# Binding a strand edge on a Paenibacillus cupin protein

The target is a cupin domain-containing protein from Paenibacillus, and the sequence shown may be just one domain of it.

Target sequence: MPKNRELRYPDGRTIICKAWGRDQDGEYLLVEHRMTQKGAINGPHWHPVLTERFMVEQGTIHFKVDGEVMAAGPGSIVSVWPRQVHQFWKDDDELLVMRQEIRPPGNHWHMFELIHKLETEGLMNRKGLPRNPLWLGAAWASMDGYIAGPPKFVQKVLLGGLGRLAKALGYKV

The site consists mainly of beta strands, with a few residues from nearby loops. A 77-residue minibinder lays its fourth strand alongside one of them.

Starting binder sequence: GPKKKVLKVVDDEGNKITLVALLNPNGSATVKVYENGVPFGRDNVKDSRKVLRLFRRLKKRGRSESVREAFQLISAL

Co-folded model of the target and the binder:
Amino acid sequence: MPKNRELRYPDGRTIICKAWGRDQDGEYLLVEHRMTQKGAINGPHWHPVLTERFMVEQGTIHFKVDGEVMAAGPGSIVSVWPRQVHQFWKDDDELLVMRQEIRPPGNHWHMFELIHKLETEGLMNRKGLPRNPLWLGAAWASMDGYIAGPPKFVQKVLLGGLGRLAKALGYKV
Amino acid sequence: GPKKKVLKVVDDEGNKITLVALLNPNGSATVKVYENGVPFGRDNVKDSRKVLRLFRRLKKRGRSESVREAFQLISAL
């Protein structure tokens, strides 16, 4: 379990680490998202290894998974398996309470912490990316994920190269 | 193409509940659930045999209490 289990972001959203451990199915991270802000949460991407399971307790969030759009409301679960392209967004200002289970977790909690720090310090651009490209490279290199569209090897060369430079300069996720 | 099983039942309010199991080569299944043709949710089950047993049970029963109940049964596998 992380020392600080709750991250309160400047826009009012909260991410809570509910569990981080190991069970019969392996290592996992369980977080709870609480947010009211309308908008895109992430763009289309995919993961080579990890699985995600989103469980909506209150409110509505939209998913697109391998081209299929759904409005996920209370009681819905949306599972994403390796290599499935997905994105999600919120279309209203009603409270969303959603749990996300990540298997294996990798650096996900540390990524939430980094984003919290960068947002709090005003170091994110209008598109929700780090203003400093070294943080962008470090973040990409630390995660099990690819942006949908650009070829995998191009991302490895460019973003991976930037991540190696960031690591050499002391940037850690 | 891909191996697929479809089950249609009715809930207590007369809604059509459709469950679609996509059987993966590794022995797991992806299950999608629809209410009146509208996607409600999707989940993955490690052992597709459990899904097929549940589908047989629900087919014999002919109904679910709700789309939520049908999906909870899948997610509990």

All structures and outcomes here come from computation, not from measurement. Each step makes one or more swaps in the best design so far and is compared with that design. Swaps always refer to binder residues.

## The paired strands and their neighbours

Step 1. Is the K32Y variant predicted to bind better than, worse than, or the same as the starting design?

Prediction: Worse. Lys32, on the binder's third strand, forms a salt bridge with target Glu68. With tyrosine there, the complex cannot be modelled reliably. Losing the positive charge opposite the glutamate is a plausible cause, and Lys32 stays.

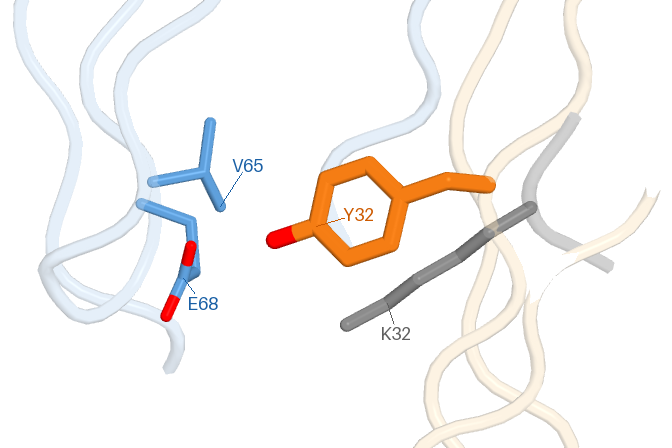
K32Y is shown near target Val65 and Glu68, with the old side chain gray, the new one orange and target residues blue. Throughout, dashed lines are the polar contacts of just the one model drawn; some don't hold up in repeat predictions, and the text doesn't count them.

Step 2. Is modelled binding impaired by R42T?

Prediction: Yes, impaired. Binder Arg42 pairs its backbone with target Ile77 and Ser79, lies against Val65, Met70 and Val78, and hydrogen bonds to Gln84 and the Ser79 backbone. The threonine variant has no dependable placement on the target. Threonine generally suits strands, but it probably lacks the reach to cover this nonpolar patch, so Arg42 remains.

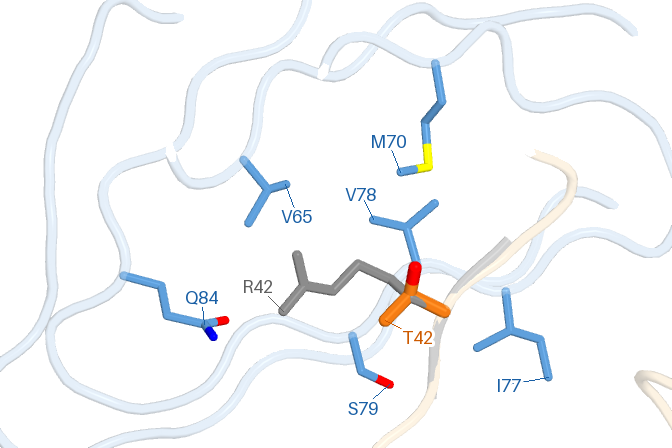
R42T is overlaid on the earlier design's pose, near target Val65, Met70, Val78 and Gln84.

Step 3. Is F40V tolerated without loss of predicted affinity?

Prediction: Yes, and predicted affinity even improves greatly. On the binder's fourth strand, Phe40 rests against target Gly75 and Ser76, while valine keeps only the backbone hydrogen bond to Ser76. Elsewhere, binder Pro39 gains a backbone hydrogen bond with target Ala71, and binder Asp43 meets target Ile77. Binder Arg68 trades its hydrogen bond to the target's Pro74 backbone for contact with Gly75.

A smaller, strand-favoring residue may let the two chains settle together more closely. F40V is carried forward.

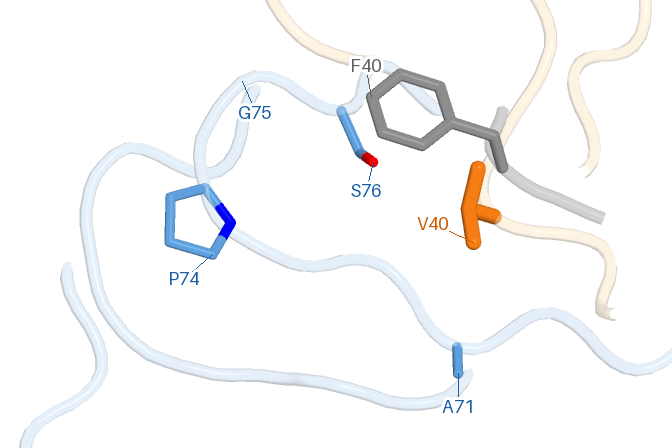
F40V is shown with target Ala71, Pro74, Gly75 and Ser76.

Step 4. Would P39K, R42S and F71T together disrupt predicted binding?

Prediction: Yes, computed binding is severely disrupted. Before the swaps, binder Pro39 contacts target Met70 and Ala71, and binder Arg42 covers the nonpolar patch. Phe71, on the binder's second helix, lies against target Ser76 and Ile77. No trustworthy arrangement emerges afterward. Lost nonpolar contact may be responsible, but no single swap can be blamed, and none is kept.

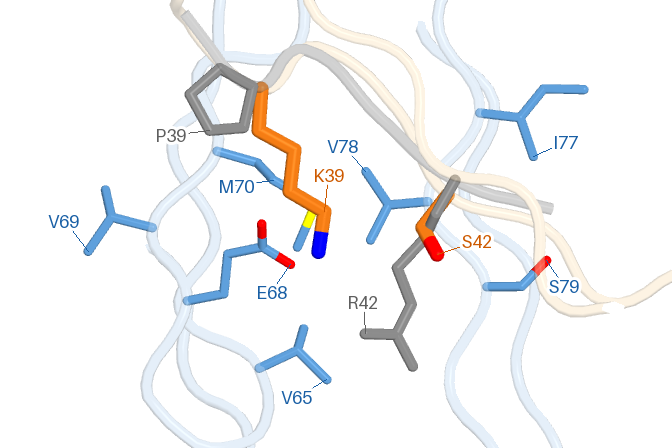
R42S and P39K are overlaid on the earlier design's pose, near target Val65, Met70 and Val78.

Step 5. Would P39A, R42I and S48A make the binder better?

Prediction: Probably not; it looks worse. Binder Ala39 keeps proline's contacts, and position 48, on the first helix, has no lasting target contact either way. Binder Ile42 retains the strand pairing and touches target Met70 and Val78, but loses Val65 and the extra hydrogen bond to the Ser79 backbone. That casts suspicion on R42I without isolating it. The set is dropped.

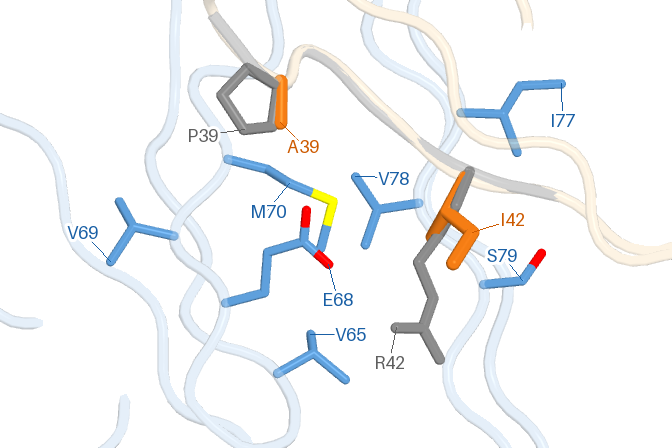
R42I and P39A are shown with target Val65, Met70, Val78 and Ser79.

## Around target Trp81 and along the strand edge

Step 6. Is the S28E variant predicted to be better than, worse than, or the same as the best design so far?

Prediction: About the same. Neither residue at this position on the binder's third strand holds a steady target contact. Binder Thr30 and Arg42 gain contact with target Trp81, while binder Asn44 loses its hydrogen bond to it. These shifts may cancel out, and the swap is not adopted at this step.

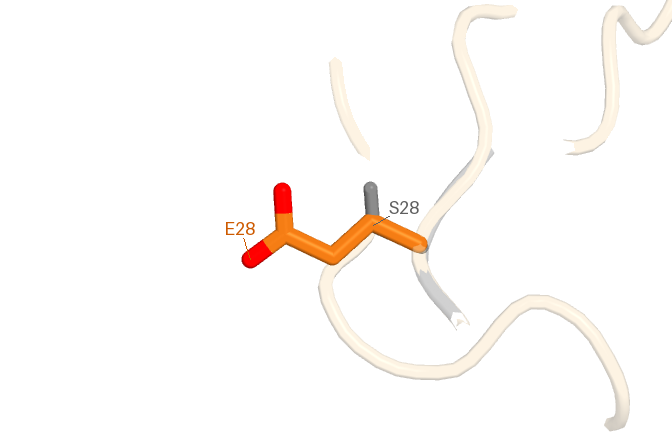
S28E is shown with no target residue close enough to be drawn.

Step 7. Is computed binding impaired by N24Y?

Prediction: No, it is predicted to stay about level. Asn24, on the binder's second strand, does not engage the target, and tyrosine only grazes target Trp81. Two aromatic rings can pack well, but so light a touch probably adds little. The best design so far is unchanged.

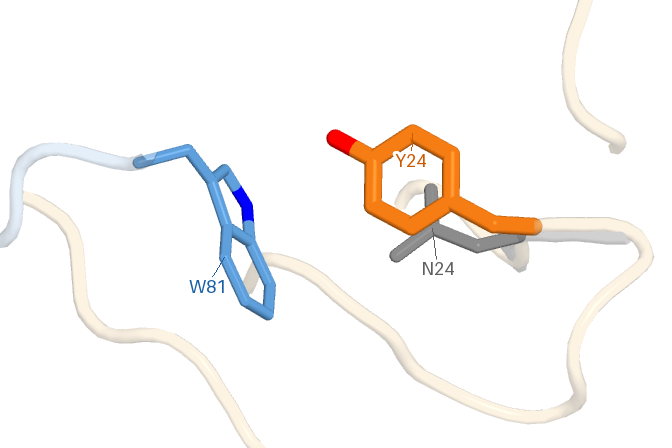
N24Y is shown with target Trp81.

Step 8. Is V40I tolerated without loss of predicted affinity?

Prediction: No, predicted affinity falls. Binder Ile40 makes the same backbone hydrogen bond to target Ser76 as valine, so the contacts do not explain the drop. Since both isoleucine and phenylalanine fare worse than valine, room here may be limited. Val40 stays.

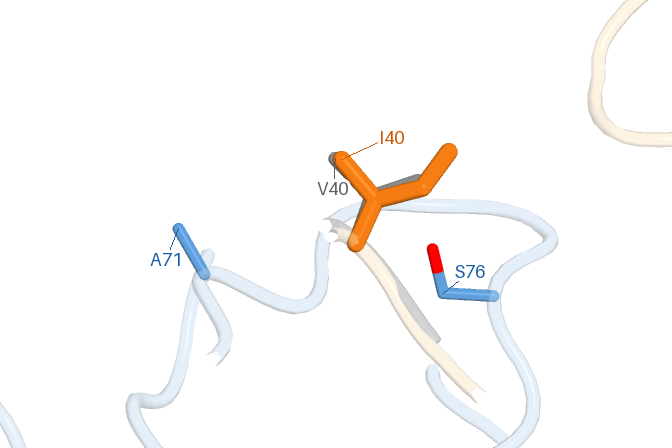
V40I is shown with target Ala71 and Ser76.

Step 9. Would N24Y, S28E and P39A together disrupt modelled binding?

Prediction: No, they are expected to enhance it. Binder Tyr24 and Glu28 both settle against target Trp81, where Asn24 and Ser28 make no steady contact. Binder Ala39 preserves proline's contact with target Met70 and its backbone hydrogen bond with Ala71.

N24Y and S28E each change little alone, so the tyrosine ring and the glutamate's carbon chain may cooperate in covering the tryptophan. However, P39A is never tried alone and may also contribute. All three swaps are carried forward.

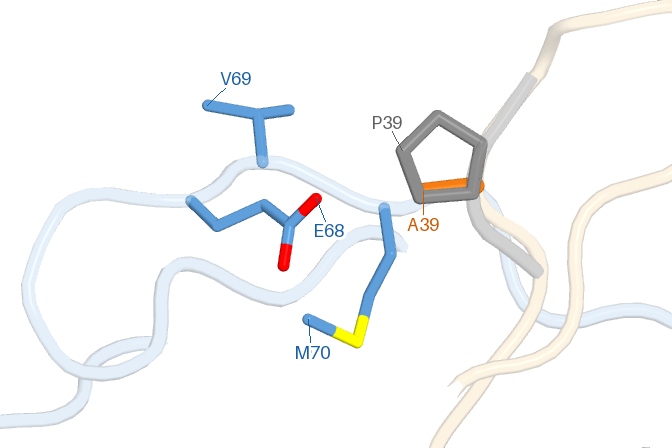
P39A is shown with target Glu68, Val69 and Met70.

## The binder's second helix and its sheet

Step 10. Would S75W make the binder better?

Prediction: Probably not; it looks worse. Ser75, on the binder's second helix, only brushes target Arg53 and Ile77. Tryptophan presses against both and reaches target Met55, yet the added contact does not pay off. Its bulk may disturb the surroundings of target Arg53, the salt-bridge partner of binder Asp43, though the contacts do not show this. Ser75 stays.

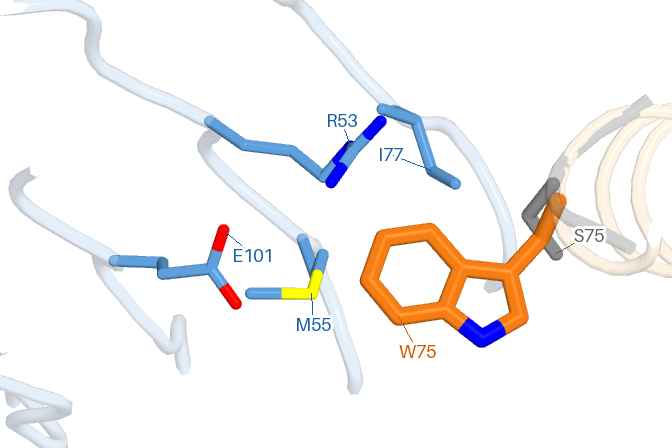
S75W is shown with target Arg53, Met55, Ile77 and Glu101.

Step 11. Is the variant with Y34H, A39W and K46N predicted to bind better, worse, or the same?

Prediction: Far worse. On the binder's third strand, His34 loses tyrosine's hydrogen bond to target Glu68. In a binder loop, Asn46 loses lysine's salt bridge with target Asp25. Binder Trp39 keeps alanine's contacts, and binder Arg42 gains a hydrogen bond to the target's Ser79 backbone.

Shortening two side chains that reach acidic partners is a likely cost, although the bulky tryptophan cannot be ruled out. None of the swaps is kept.

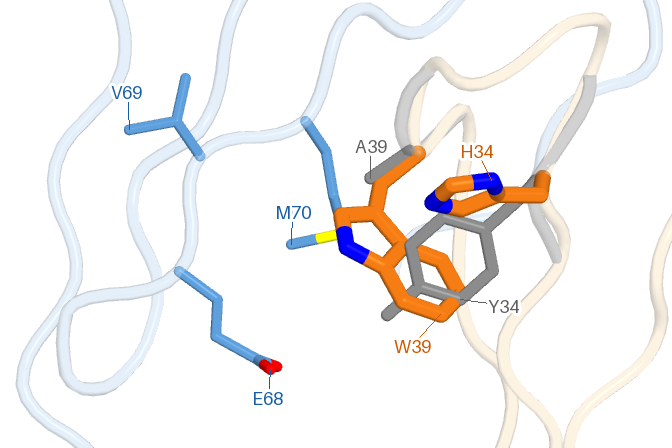
A39W and Y34H are shown with target Glu68, Val69 and Met70.

Step 12. Is modelled binding impaired by A39F, R42I and K46R?

Prediction: Yes, greatly impaired in the model. Beforehand, binder Ala39 and Arg42 both touch target Met70, and binder Lys46 pairs with target Asp25. The variant cannot be placed with confidence, so its contacts are unknown. K46R conserves the charge, and R42I also appears in the unfavorable set of step 5, but the three effects cannot be separated. The set is dropped.

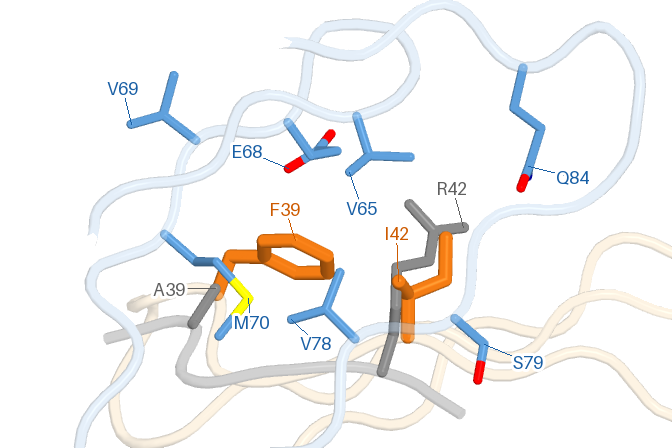
R42I and A39F are overlaid on the earlier design's pose, near target Val65, Met70, Val78 and Ser79.

Step 13. Is R68A tolerated without loss of predicted affinity?

Prediction: Yes, with predicted affinity about unchanged. Arg68, on the binder's second helix, forms a salt bridge with target Glu57 and rests on Gly75. Alanine just skims target Pro74 and Gly75, while binder Tyr34 gains packing against target Glu68. The bridge seems dispensable, perhaps because water competes for its charges. With nothing gained overall, Arg68 remains.

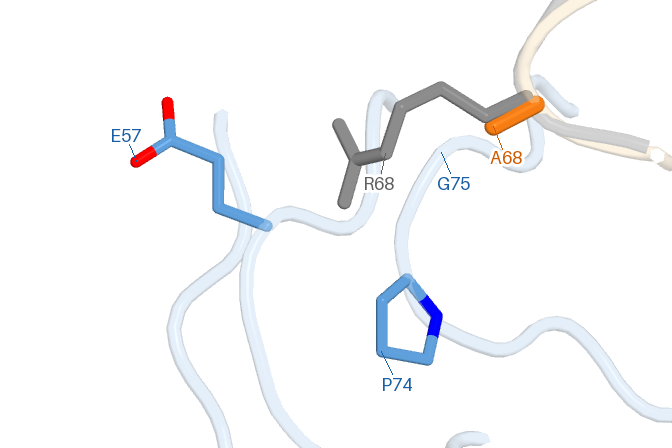
R68A is shown with target Glu57, Pro74 and Gly75.

Step 14. Would K32N, R42K and F71M disrupt predicted binding?

Prediction: Yes, computed binding falls sharply. Binder Asn32 reduces the salt bridge with target Glu68 to a hydrogen bond. Binder Met71 keeps target Ile77 but loses Ser76, and binder Asp43 no longer lies against Ile77. Binder Lys42 retains arginine's contacts and adds a hydrogen bond to the target's Ser79 backbone.

The missing charge pair and thinner packing could explain the result, though no swap is isolated. All three are set aside.

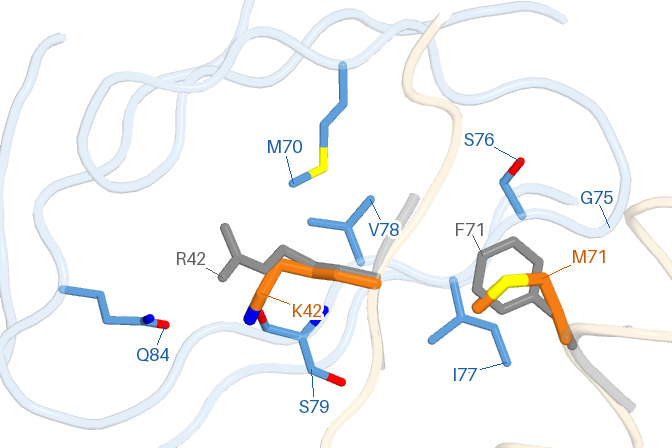
R42K and F71M are shown with target Met70, Ser76, Ile77, Val78 and Ser79.

Step 15. Would L19F make the binder better?

Prediction: Probably not; it looks about unchanged. Neither leucine nor phenylalanine at this position on the binder's second strand makes lasting contact with the target. Exchanging one nonpolar residue for another here presumably leaves the interface alone, and Leu19 stays.

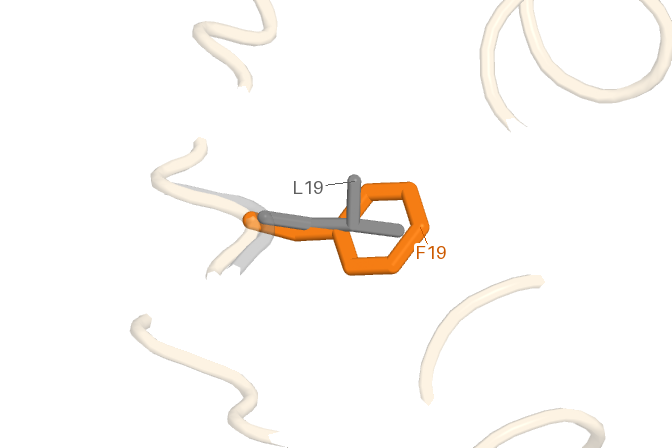
L19F is shown with no target residue near enough to be drawn.

Step 16. Is the variant with E28Y, R42A and F71Y predicted to be better than, worse than, or the same as the best design so far?

Prediction: Far worse. Binder Tyr28 still meets target Trp81, but binder Tyr24 no longer does. Binder Ala42 keeps the strand pairing and target Met70 while losing Val78, and binder Tyr71 preserves phenylalanine's contacts. Poorer coverage of target Trp81 and Val78 may both matter. These swaps are not kept.

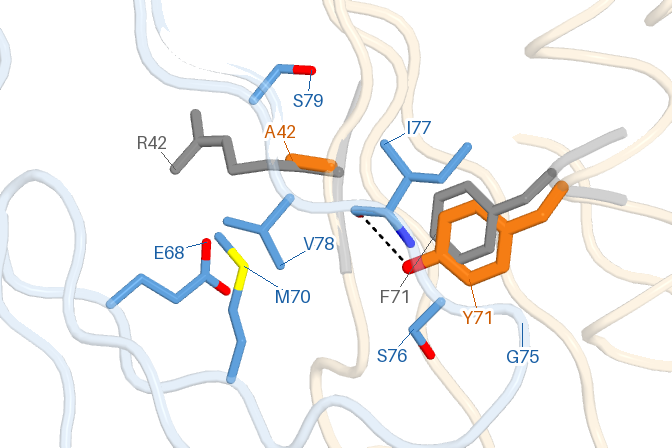
R42A and F71Y are shown with target Met70, Ser76, Ile77 and Val78.

## The whole interface

The best design overall comes from step 9 and carries N24Y, S28E, P39A and F40V. It is predicted to bind far better than the start, and its interface is modelled with confidence.

Final binder sequence: GPKKKVLKVVDDEGNKITLVALLYPNGEATVKVYENGVAVGRDNVKDSRKVLRLFRRLKKRGRSESVREAFQLISAL

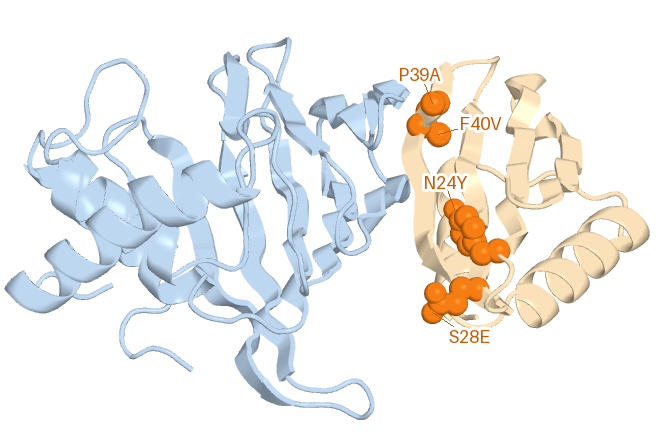
The final complex is shown with the target pale blue, the binder pale orange and the side chains that differ from the start as orange spheres.

The predictions favor a binder strand whose backbone hydrogen bonds to target Ala71, Ser76, Ile77 and Ser79. On that strand, position 40 does best with compact valine, and position 39 accepts alanine. Position 42 favors arginine, whose long side chain lies across target Met70 and Val78. Every variant replacing it fares worse, although only threonine is tried alone.

Around the strand, the favored design sets binder Tyr24 and Glu28 together against target Trp81, and aromatic binder Phe71 against target Ser76 and Ile77. It also complements the target's charges: binder Lys32 and Tyr34 meet Glu68, binder Lys46 meets Asp25, and binder Asp43 meets Arg53. Of these four, only Lys32 is tested alone, and Asp43 is never varied. The salt bridge from binder Arg68 appears optional.

The predictions argue against side chains larger than valine at binder position 40, tryptophan at 75, a shortened side chain at 42 and loss of the positive charge at 32. Extra contact alone is a poor guide on this target, where added bulk can lower predicted affinity even as it touches more of the surface.